# Interface edits in a minibinder against a DUF7674 protein

The target is a DUF7674 domain-containing protein from Candidatus Paracaedibacteraceae.

Target sequence: MSRFDFSKYCNDKLFATFPKLFKDDRYKKIIHETLGDPELTAHTIYEDVFFDYVFSLISEDSLKNKAEIKKAFELIEELANHEDIETRCVVDVSFIEPLLAKLKPTRDIEKYLGSKSLEMAREIGASMFGFNPITWEKEED

Starting binder sequence: MTEEERREMIRELREAIRLLRRAIEIDDSAKARMYLAQAEQYLRDLENGRVYFTLEEYLRAIYRIKILVRRAFRRA

A model of the two together, with the target as the first chain:
């Protein structure tokens, strides 16, 4: 595939954007353990650290988190538009997929995702979750 | 998809399937069996020279499997 080190790029981008996550007691053990796994380190950090953090902010449902949540989804949209396929896969598999699994009501995903990441979410929602890509309702018998 | 990319996806799918079968022996689940069925179909298609999906779609399937396998072995 590509010589591009997508794992380093993704992890560096995240911690440059949210440097406090690198020192957060909830995540520092996970971060240190996975940095030695070049194939899956970005996937692990984006799901177990970044998504966990962002979903906790969404779940708190506080106006004071609005700017932080926006910054997070702006990073997701930037990576979703990246030229490197494996970088886009990190966003898809390790952030958007768990978001689709946990966000209730699912239609609220349109409030957070930009254009490219929303396109990914519609595809994943339909193919993996059986969601109608317009209504976000599960198809029934 | 280039011929080189197709051969690489075949190689990756074979390895992912091998690992997933071992993971199912440890922690059998409906999700794991669904991923296995999809990966086996993708592999058969590519081995027969039939490319129905994008490189990105094949890579996503491979990464989903590898992550699931990692988690199954950590819980076993």
């Amino acid at each position: 595939m590509s010589r591009f080190d997508f794992s380093k790029y993704c992890n560096d981008k995240l911690f440059a954007t949210f440097p406090k996550l690198f020192k957060d007691d909830r995540y520092k053990k996970i971060i240190h353990e996975t940095l030695g796994d070049p194939e899956l380190t970005a996937h692990t950090i984006y799901e177990d650290v970044f998504f966990d953090y962002v979903f906790s902010l969404i779940s708190e449902d506080s106006l004071k988190n609005k700017a932080e949540i926006k910054k997070a989804f702006e990073l997701i949209e930037e990576l979703a538009n990246h030229e490197d396929i494996e970088t886009r896969c990190v966003v898809d598999v390790s952030f958007i997929e768990p978001l689709l699994a946990k966000l209730k009501p699912t239609r609220d995903i349109e409030k957070y995702l930009g254009s490219k990441s929303l396109e990914m979410a519609r595809e994943i929602g339909a193919s993996m979750f059986g969601f109608n890509p317009i209504t976000w309702e599960k198809e029934e018998d | 998809m280039t011929e080189e990319e197709r051969r690489e996806m075949i190689r990756e799918l074979r390895e992912a399937i091998r690992l997933l079968r071992r993971a199912i022996e440890i922690d059998d689940s409906a999700k794991a069996r669904m991923y296995l069925a999809q990966a086996e179909q993708y592999l058969r298609d590519l081995e027969n020279g039939r490319v129905y999906f994008t490189l990105e779609e094949y890579l996503r399937a491979i990464y989903r499997i590898k992550i699931l396998v990692r988690r199954a072995f950590r819980r076993a």

All structures and binding outcomes described here are computational predictions, not measurements.

## 1. Mutant E8F, L55R, L59I, K66N

When E8F, L55R, L59I and K66N enter the template (the best design so far, initially the starting binder), predicted binding declines. Binder Lys66 lies against target Glu39 and Leu40 and forms a salt bridge with Glu39; the shorter, neutral Asn66 does neither. Positions 8 and 55 also lose their contacts, while Ile59 still touches target Ile85. Any of the losses could contribute.

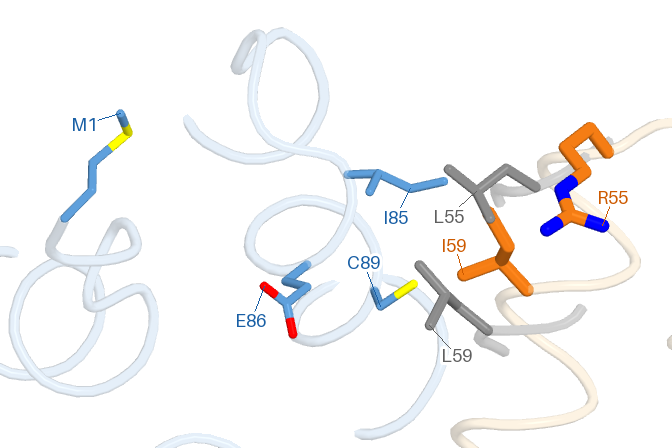
L59I and L55R near target Met1, Ile85, Glu86 and Cys89, with old side chains gray, new ones orange and target residues blue. Here and below, any dashes link polar atoms that lie close in one sampled model; the text goes by what most predictions agree on, which may be fewer bonds.

## 2. Mutant E5K, K66Q

Relative to the template, E5K with K66Q weakens the modelled association. Binder position 5 makes no lasting contact in either form, whereas Gln66 lets go of target Glu39 and Leu40. Removing a positive charge beside that glutamate is the likelier cause.

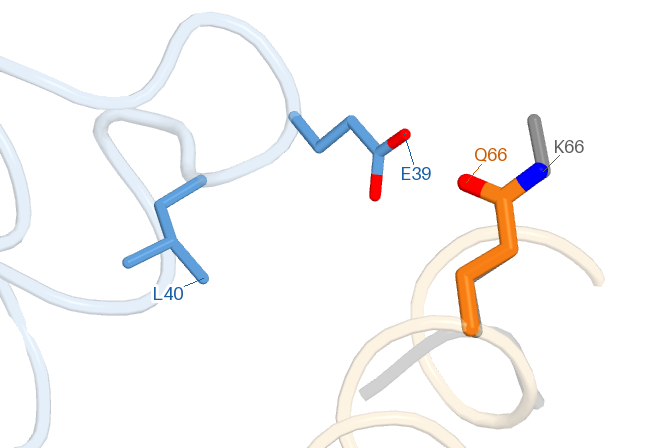
K66Q beside target Glu39 and Leu40.

## 3. Mutant R64W, R70F

In this binder, R64W and R70F are predicted to impair binding severely. Binder Arg64 pairs with target Asp92 and Glu97, and Arg70 with target Asp37. The aromatic replacements still touch target Val93 and Leu40, and Trp64 hydrogen-bonds to Glu97, but the salt bridges disappear. Bulky neutral rings may suit this acidic surface poorly.

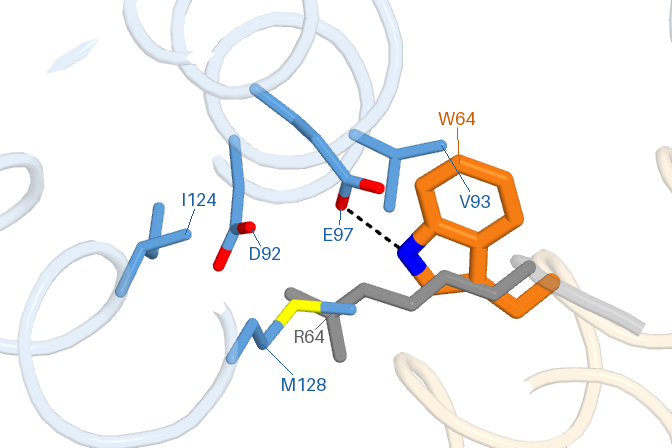
R64W among target Asp92, Val93, Glu97 and Met128.

## 4. Mutant R60K, R64V

For computed binding, R60K with R64V is harmful. Binder Lys60 preserves arginine's salt bridge to target Asp92. Val64 retains only target Val93, giving up Asp92, Glu97 and Met128, so the cost probably comes from a side chain too short and nonpolar to engage the acids.

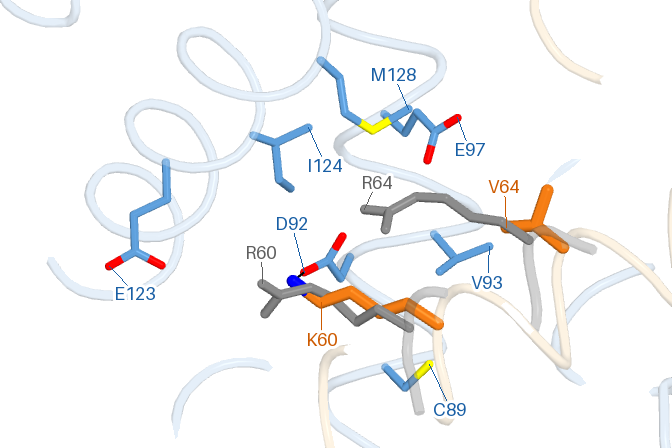
R60K and R64V with target Asp92, Val93, Glu97 and Met128.

## 5. Mutant L59A, R60Q, Y63H, I67R

Together, L59A, R60Q, Y63H and I67R make the binder far less sticky in the model. Binder Ala59 only grazes target Ile85, Gln60 trades the salt bridge with target Asp92 for a hydrogen bond, and His63 misses target Leu40. New contacts, including a salt bridge from Arg67 to target Glu47, apparently cannot compensate.

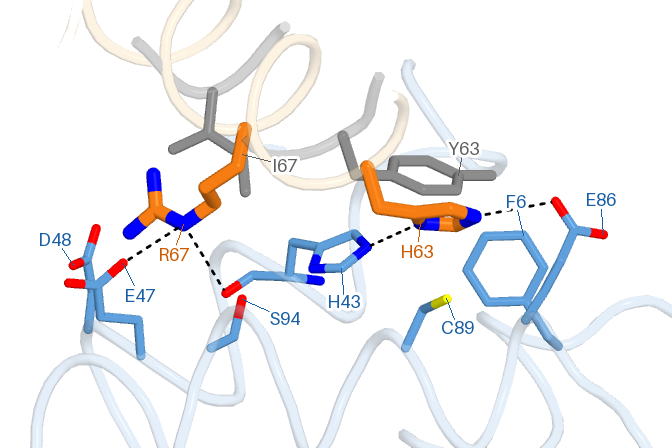
Y63H and I67R with target Phe6, His43, Glu47 and Glu86.

## 6. Mutant K66R, R71F

With K66R and R71F in the template, predicted binding drops. Binder Arg66 keeps the salt bridge to target Glu39 but leaves Leu40. Phe71 has no stable partner, whereas Arg71 pairs with target Glu47 and Asp48. Either loss could matter.

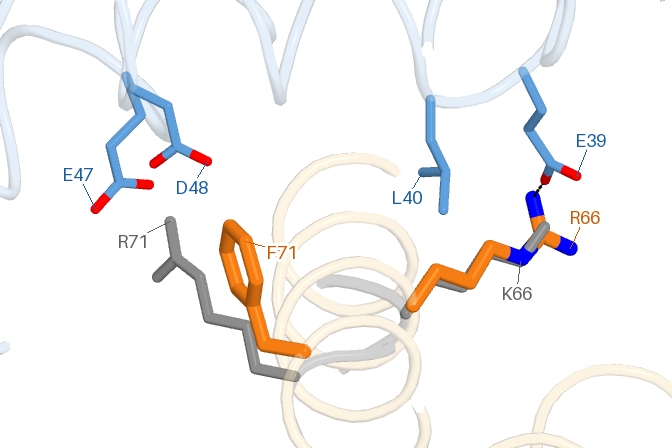
K66R and R71F with target Glu39, Leu40, Glu47 and Asp48.

## 7. Mutant E56I, K66G, I67V, R70Y

Compared with the template, E56I, K66G, I67V and R70Y loosen the computed association. Binder positions 56, 66 and 70 give up salt bridges to target Arg88, Glu39 and Asp37, respectively, while Val67 stays against target His43. Glycine may also destabilize the binder's third helix, which carries most of the interface.

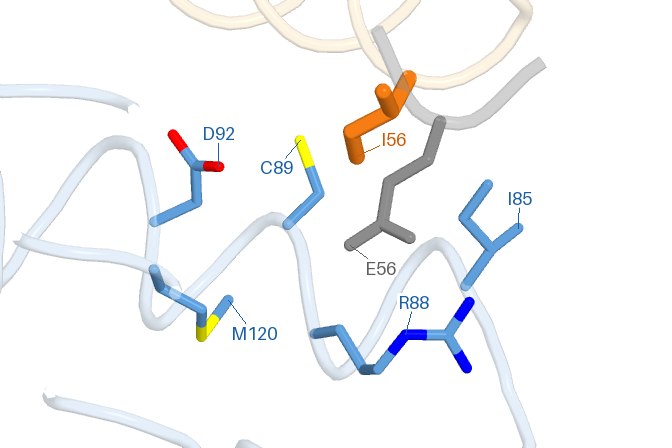
E56I near target Ile85, Arg88, Cys89 and Asp92.

## 8. Mutant I67L, R71H

Introducing I67L and R71H has essentially no effect on predicted binding, and the template stays. Binder Leu67 keeps target His43 and adds Leu40, while His71 forfeits the salt bridges to target Glu47 and Asp48. Either the added packing offsets that loss or those bridges contribute little.

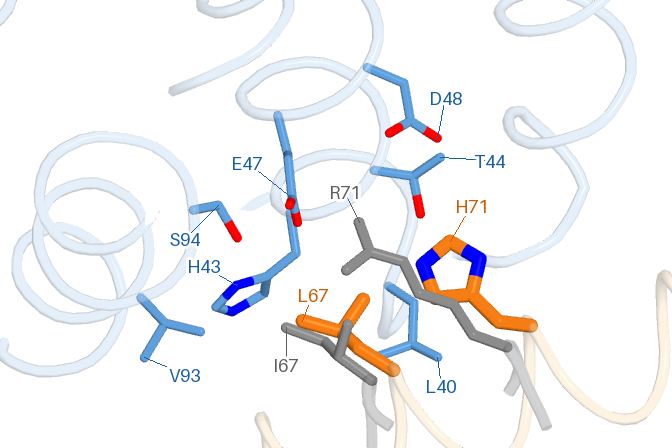
I67L and R71H with target Leu40, His43, Glu47 and Asp48.

## 9. Mutant K31R, N48A

K31R with N48A is beneficial for modelled binding, and both edits join the template. On the binder's second helix, Arg31 forms a salt bridge with target Glu47, Met34 meets target Met128, and Tyr35 hydrogen-bonds to and rests against target Glu97. Arginine's long reach may help engage this helix, although an indirect effect of Ala48, which has no target partner, cannot be excluded. Similar contacts appear in mutants 1 and 2, so they do not guarantee a gain.

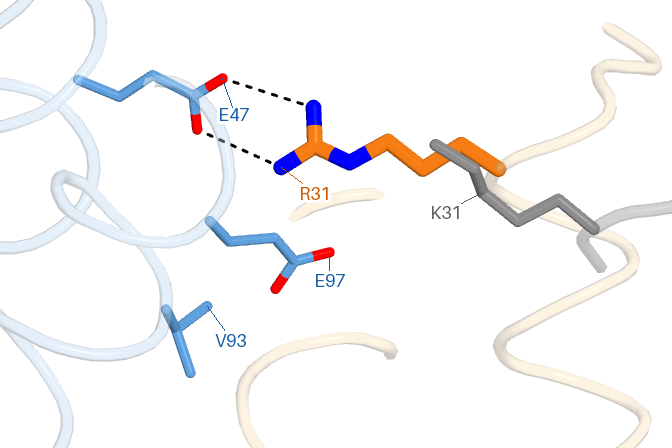
K31R with target Glu47, Val93 and Glu97.

## 10. Mutant E56H, F73R

E56H and F73R render the binder stickier in the prediction, and both are carried forward. Binder His56 gives up glutamate's salt bridge to target Arg88 and hydrogen-bonds to target Asp92, which Arg64 releases. Arg73 makes no persistent contact. Both edits make the binder more positive, which plausibly suits this acidic site.

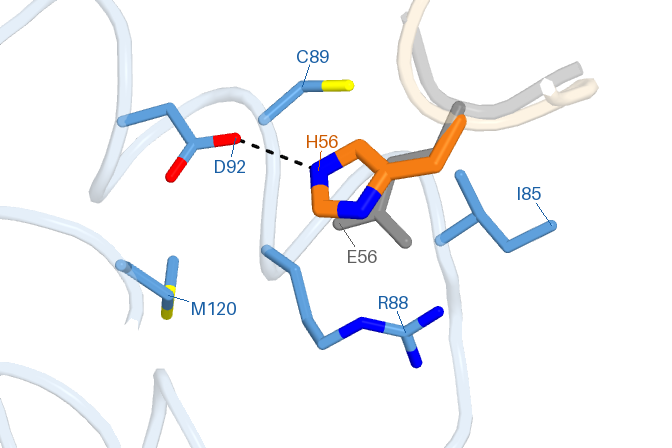
E56H near target Ile85, Arg88 and Asp92.

## 11. Mutant I24L, R70M

When I24L and R70M are added, computed binding declines. Binder Met70 still touches target Leu40 but cannot form arginine's salt bridge with target Asp37. Leu24 lies outside the interface and could act through the binder's fold, so the cause remains open.

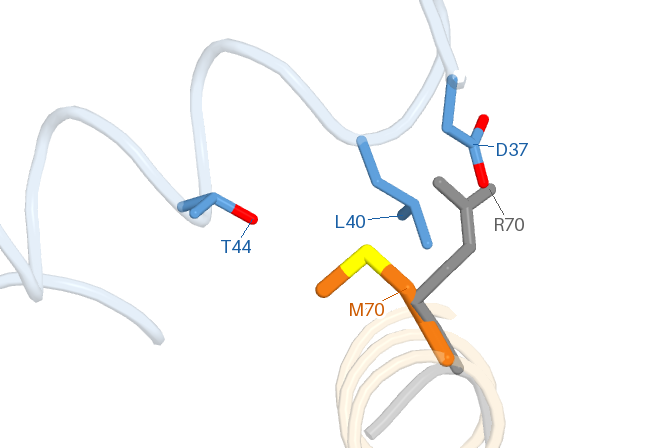
R70M with target Asp37, Leu40 and Thr44.

## 12. Mutant Q38N, L59V, R70M, R74K

Relative to the template, Q38N, L59V, R70M and R74K strengthen the predicted association, and this mutant becomes the template. Binder Val59 touches target Cys89 as well as Ile85, and Met70 lies along target Asp37 and Leu40. Positions 70 and 74 lose salt bridges to target Asp37 and Glu33, and Asn38 has no regular partner. Better nonpolar fit may outweigh those losses. Since R70M also appears in the losing mutant 11, it cannot be credited alone.

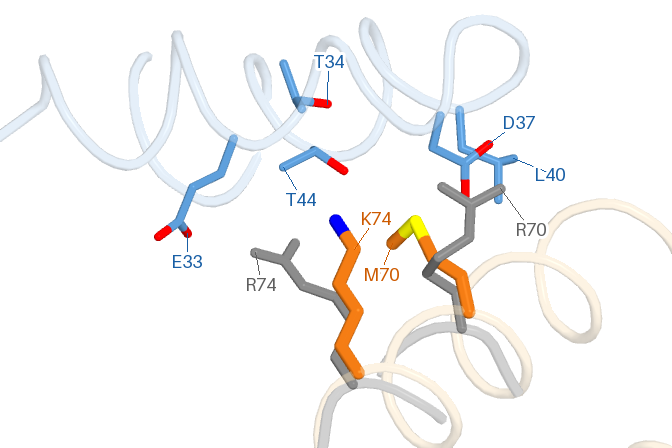
R70M and R74K with target Glu33, Asp37 and Leu40.

## 13. Mutant H56Q, E57S, V59A, R60E

In this binder, H56Q, E57S, V59A and R60E greatly impair modelled binding. Binder Arg60 pairs with target Asp92 and Glu123; Glu60 instead puts a negative charge beside Asp92, a likely source of repulsion. Gln56 also loses the hydrogen bond to that aspartate, and little Ala59 gives up most of valine's packing.

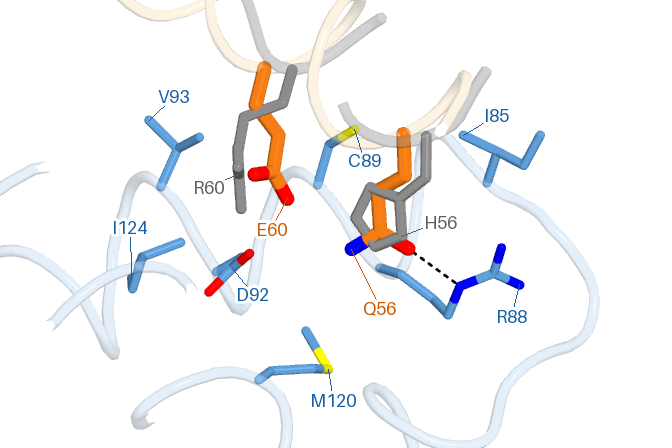
R60E and H56Q near target Ile85, Arg88, Asp92 and Val93.

## 14. Mutant V59Q, K66E

For predicted binding, V59Q with K66E is very harmful. Binder Glu66 loses target Glu39 and Leu40, as might be expected when a charge is reversed beside an acid. Gln59 keeps target Ile85 and Cys89 and adds Glu86, but its polar amide may be costly to bury there.

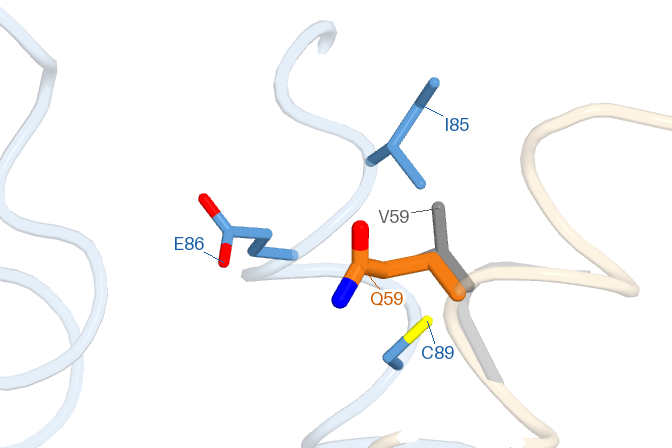
V59Q against target Ile85, Glu86 and Cys89.

## 15. Mutant L46A, A72V

L46A and A72V leave the binder less sticky in the model. Neither position contacts the target consistently, before or after, yet binder Lys66 loses its salt bridge to target Glu39. Changing side-chain sizes may shift how the binder's helices pack, though the contacts do not establish this.

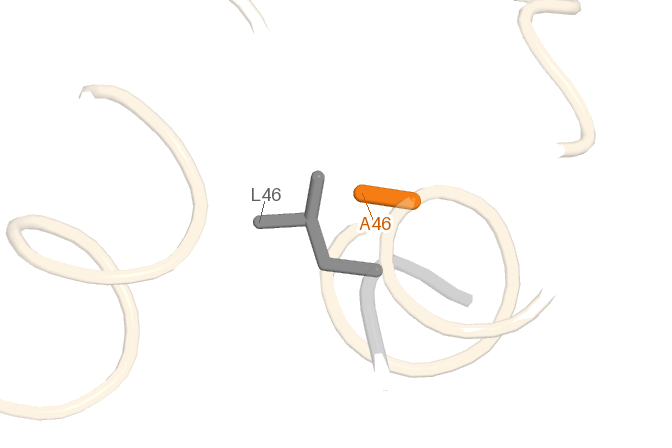
L46A, with no target residue near enough to be drawn.

## 16. Mutant Y35R, Y63H

Once Y35R and Y63H enter the template, computed binding falls sharply. Binder Arg35 loses tyrosine's hold on target Glu97 despite its complementary charge, and neighbouring Arg31 and Met34 lose their partners too. His63 hydrogen-bonds to target His43 and Glu86 but no longer reaches Glu39 or Leu40. Tyrosine's large ring and hydroxyl probably matter at one or both positions.

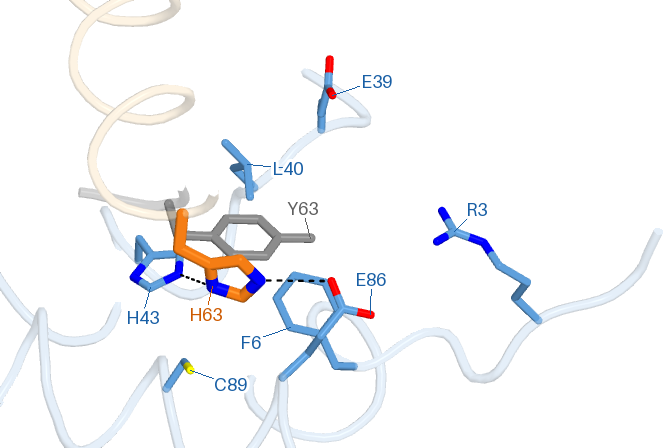
Y63H among target Phe6, Glu39, Leu40, His43 and Glu86.

## 17. Mutant R64Q, I67V

Against the template, R64Q and I67V leave the predicted association about the same and are not kept. Binder Gln64 replaces the salt bridge to target Glu97 with a hydrogen bond and touches target Val93 and Met128. Val67 retains target His43. A flexible polar side chain may therefore suffice at position 64.

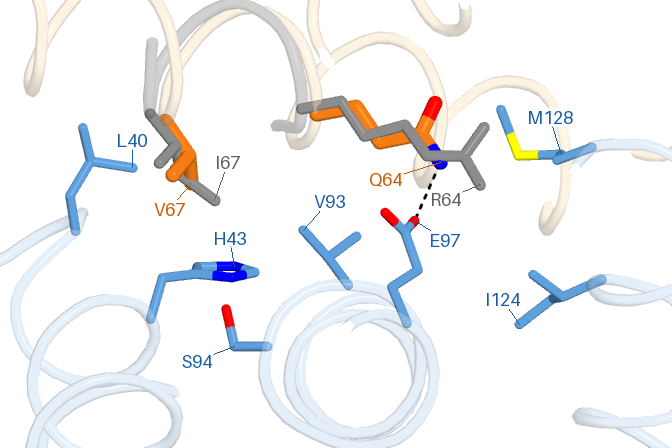
R64Q and I67V with target His43, Val93, Glu97 and Met128.

## Final design

Mutant 12 is the best overall and is predicted to bind far better than the starting binder. It carries K31R, Q38N, N48A, E56H, L59V, R70M, F73R and R74K.

Final sequence: MTEEERREMIRELREAIRLLRRAIEIDDSARARMYLANAEQYLRDLEAGRVYFTLHEYVRAIYRIKILVMRARKRA

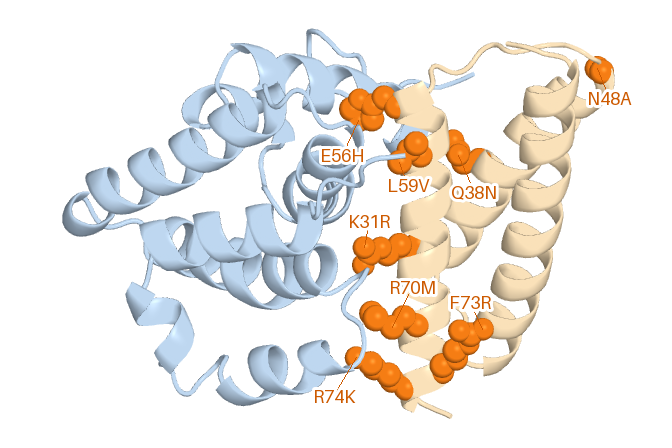
The final complex, with the target pale blue, the binder pale orange and side chains that differ from the start as orange spheres.

## What this target wants

The predictions favor positive charges facing the target's acids, alongside nonpolar and aromatic packing. Every mutant combines edits, so individual preferences are inferences.

On the binder's third helix, the best-supported charges are Arg60, facing target Asp92 and Glu123, and Lys66, facing target Glu39. Tyr63 spans target Phe6, Leu40 and His43 and hydrogen-bonds to Glu86. Aliphatic residues fit at position 59 (valine against target Ile85 and Cys89) and position 67 (against target His43). Histidine suits position 56 beside target Asp92, and arginine or glutamine suits position 64 beside target Glu97. Positions 70 and 71 can give up their charge in some combinations. On the second helix, Arg31, Met34 and Tyr35 extend the interface to target Glu47, Met128 and Glu97.

The predictions disfavor acidic or neutral replacements at binder positions 60 and 66, alanine or glutamine at 59, aromatic rings at 64 and 70, and the tested replacements of Tyr35 and Tyr63. Edits away from the interface also need care, since they can disturb these contacts indirectly.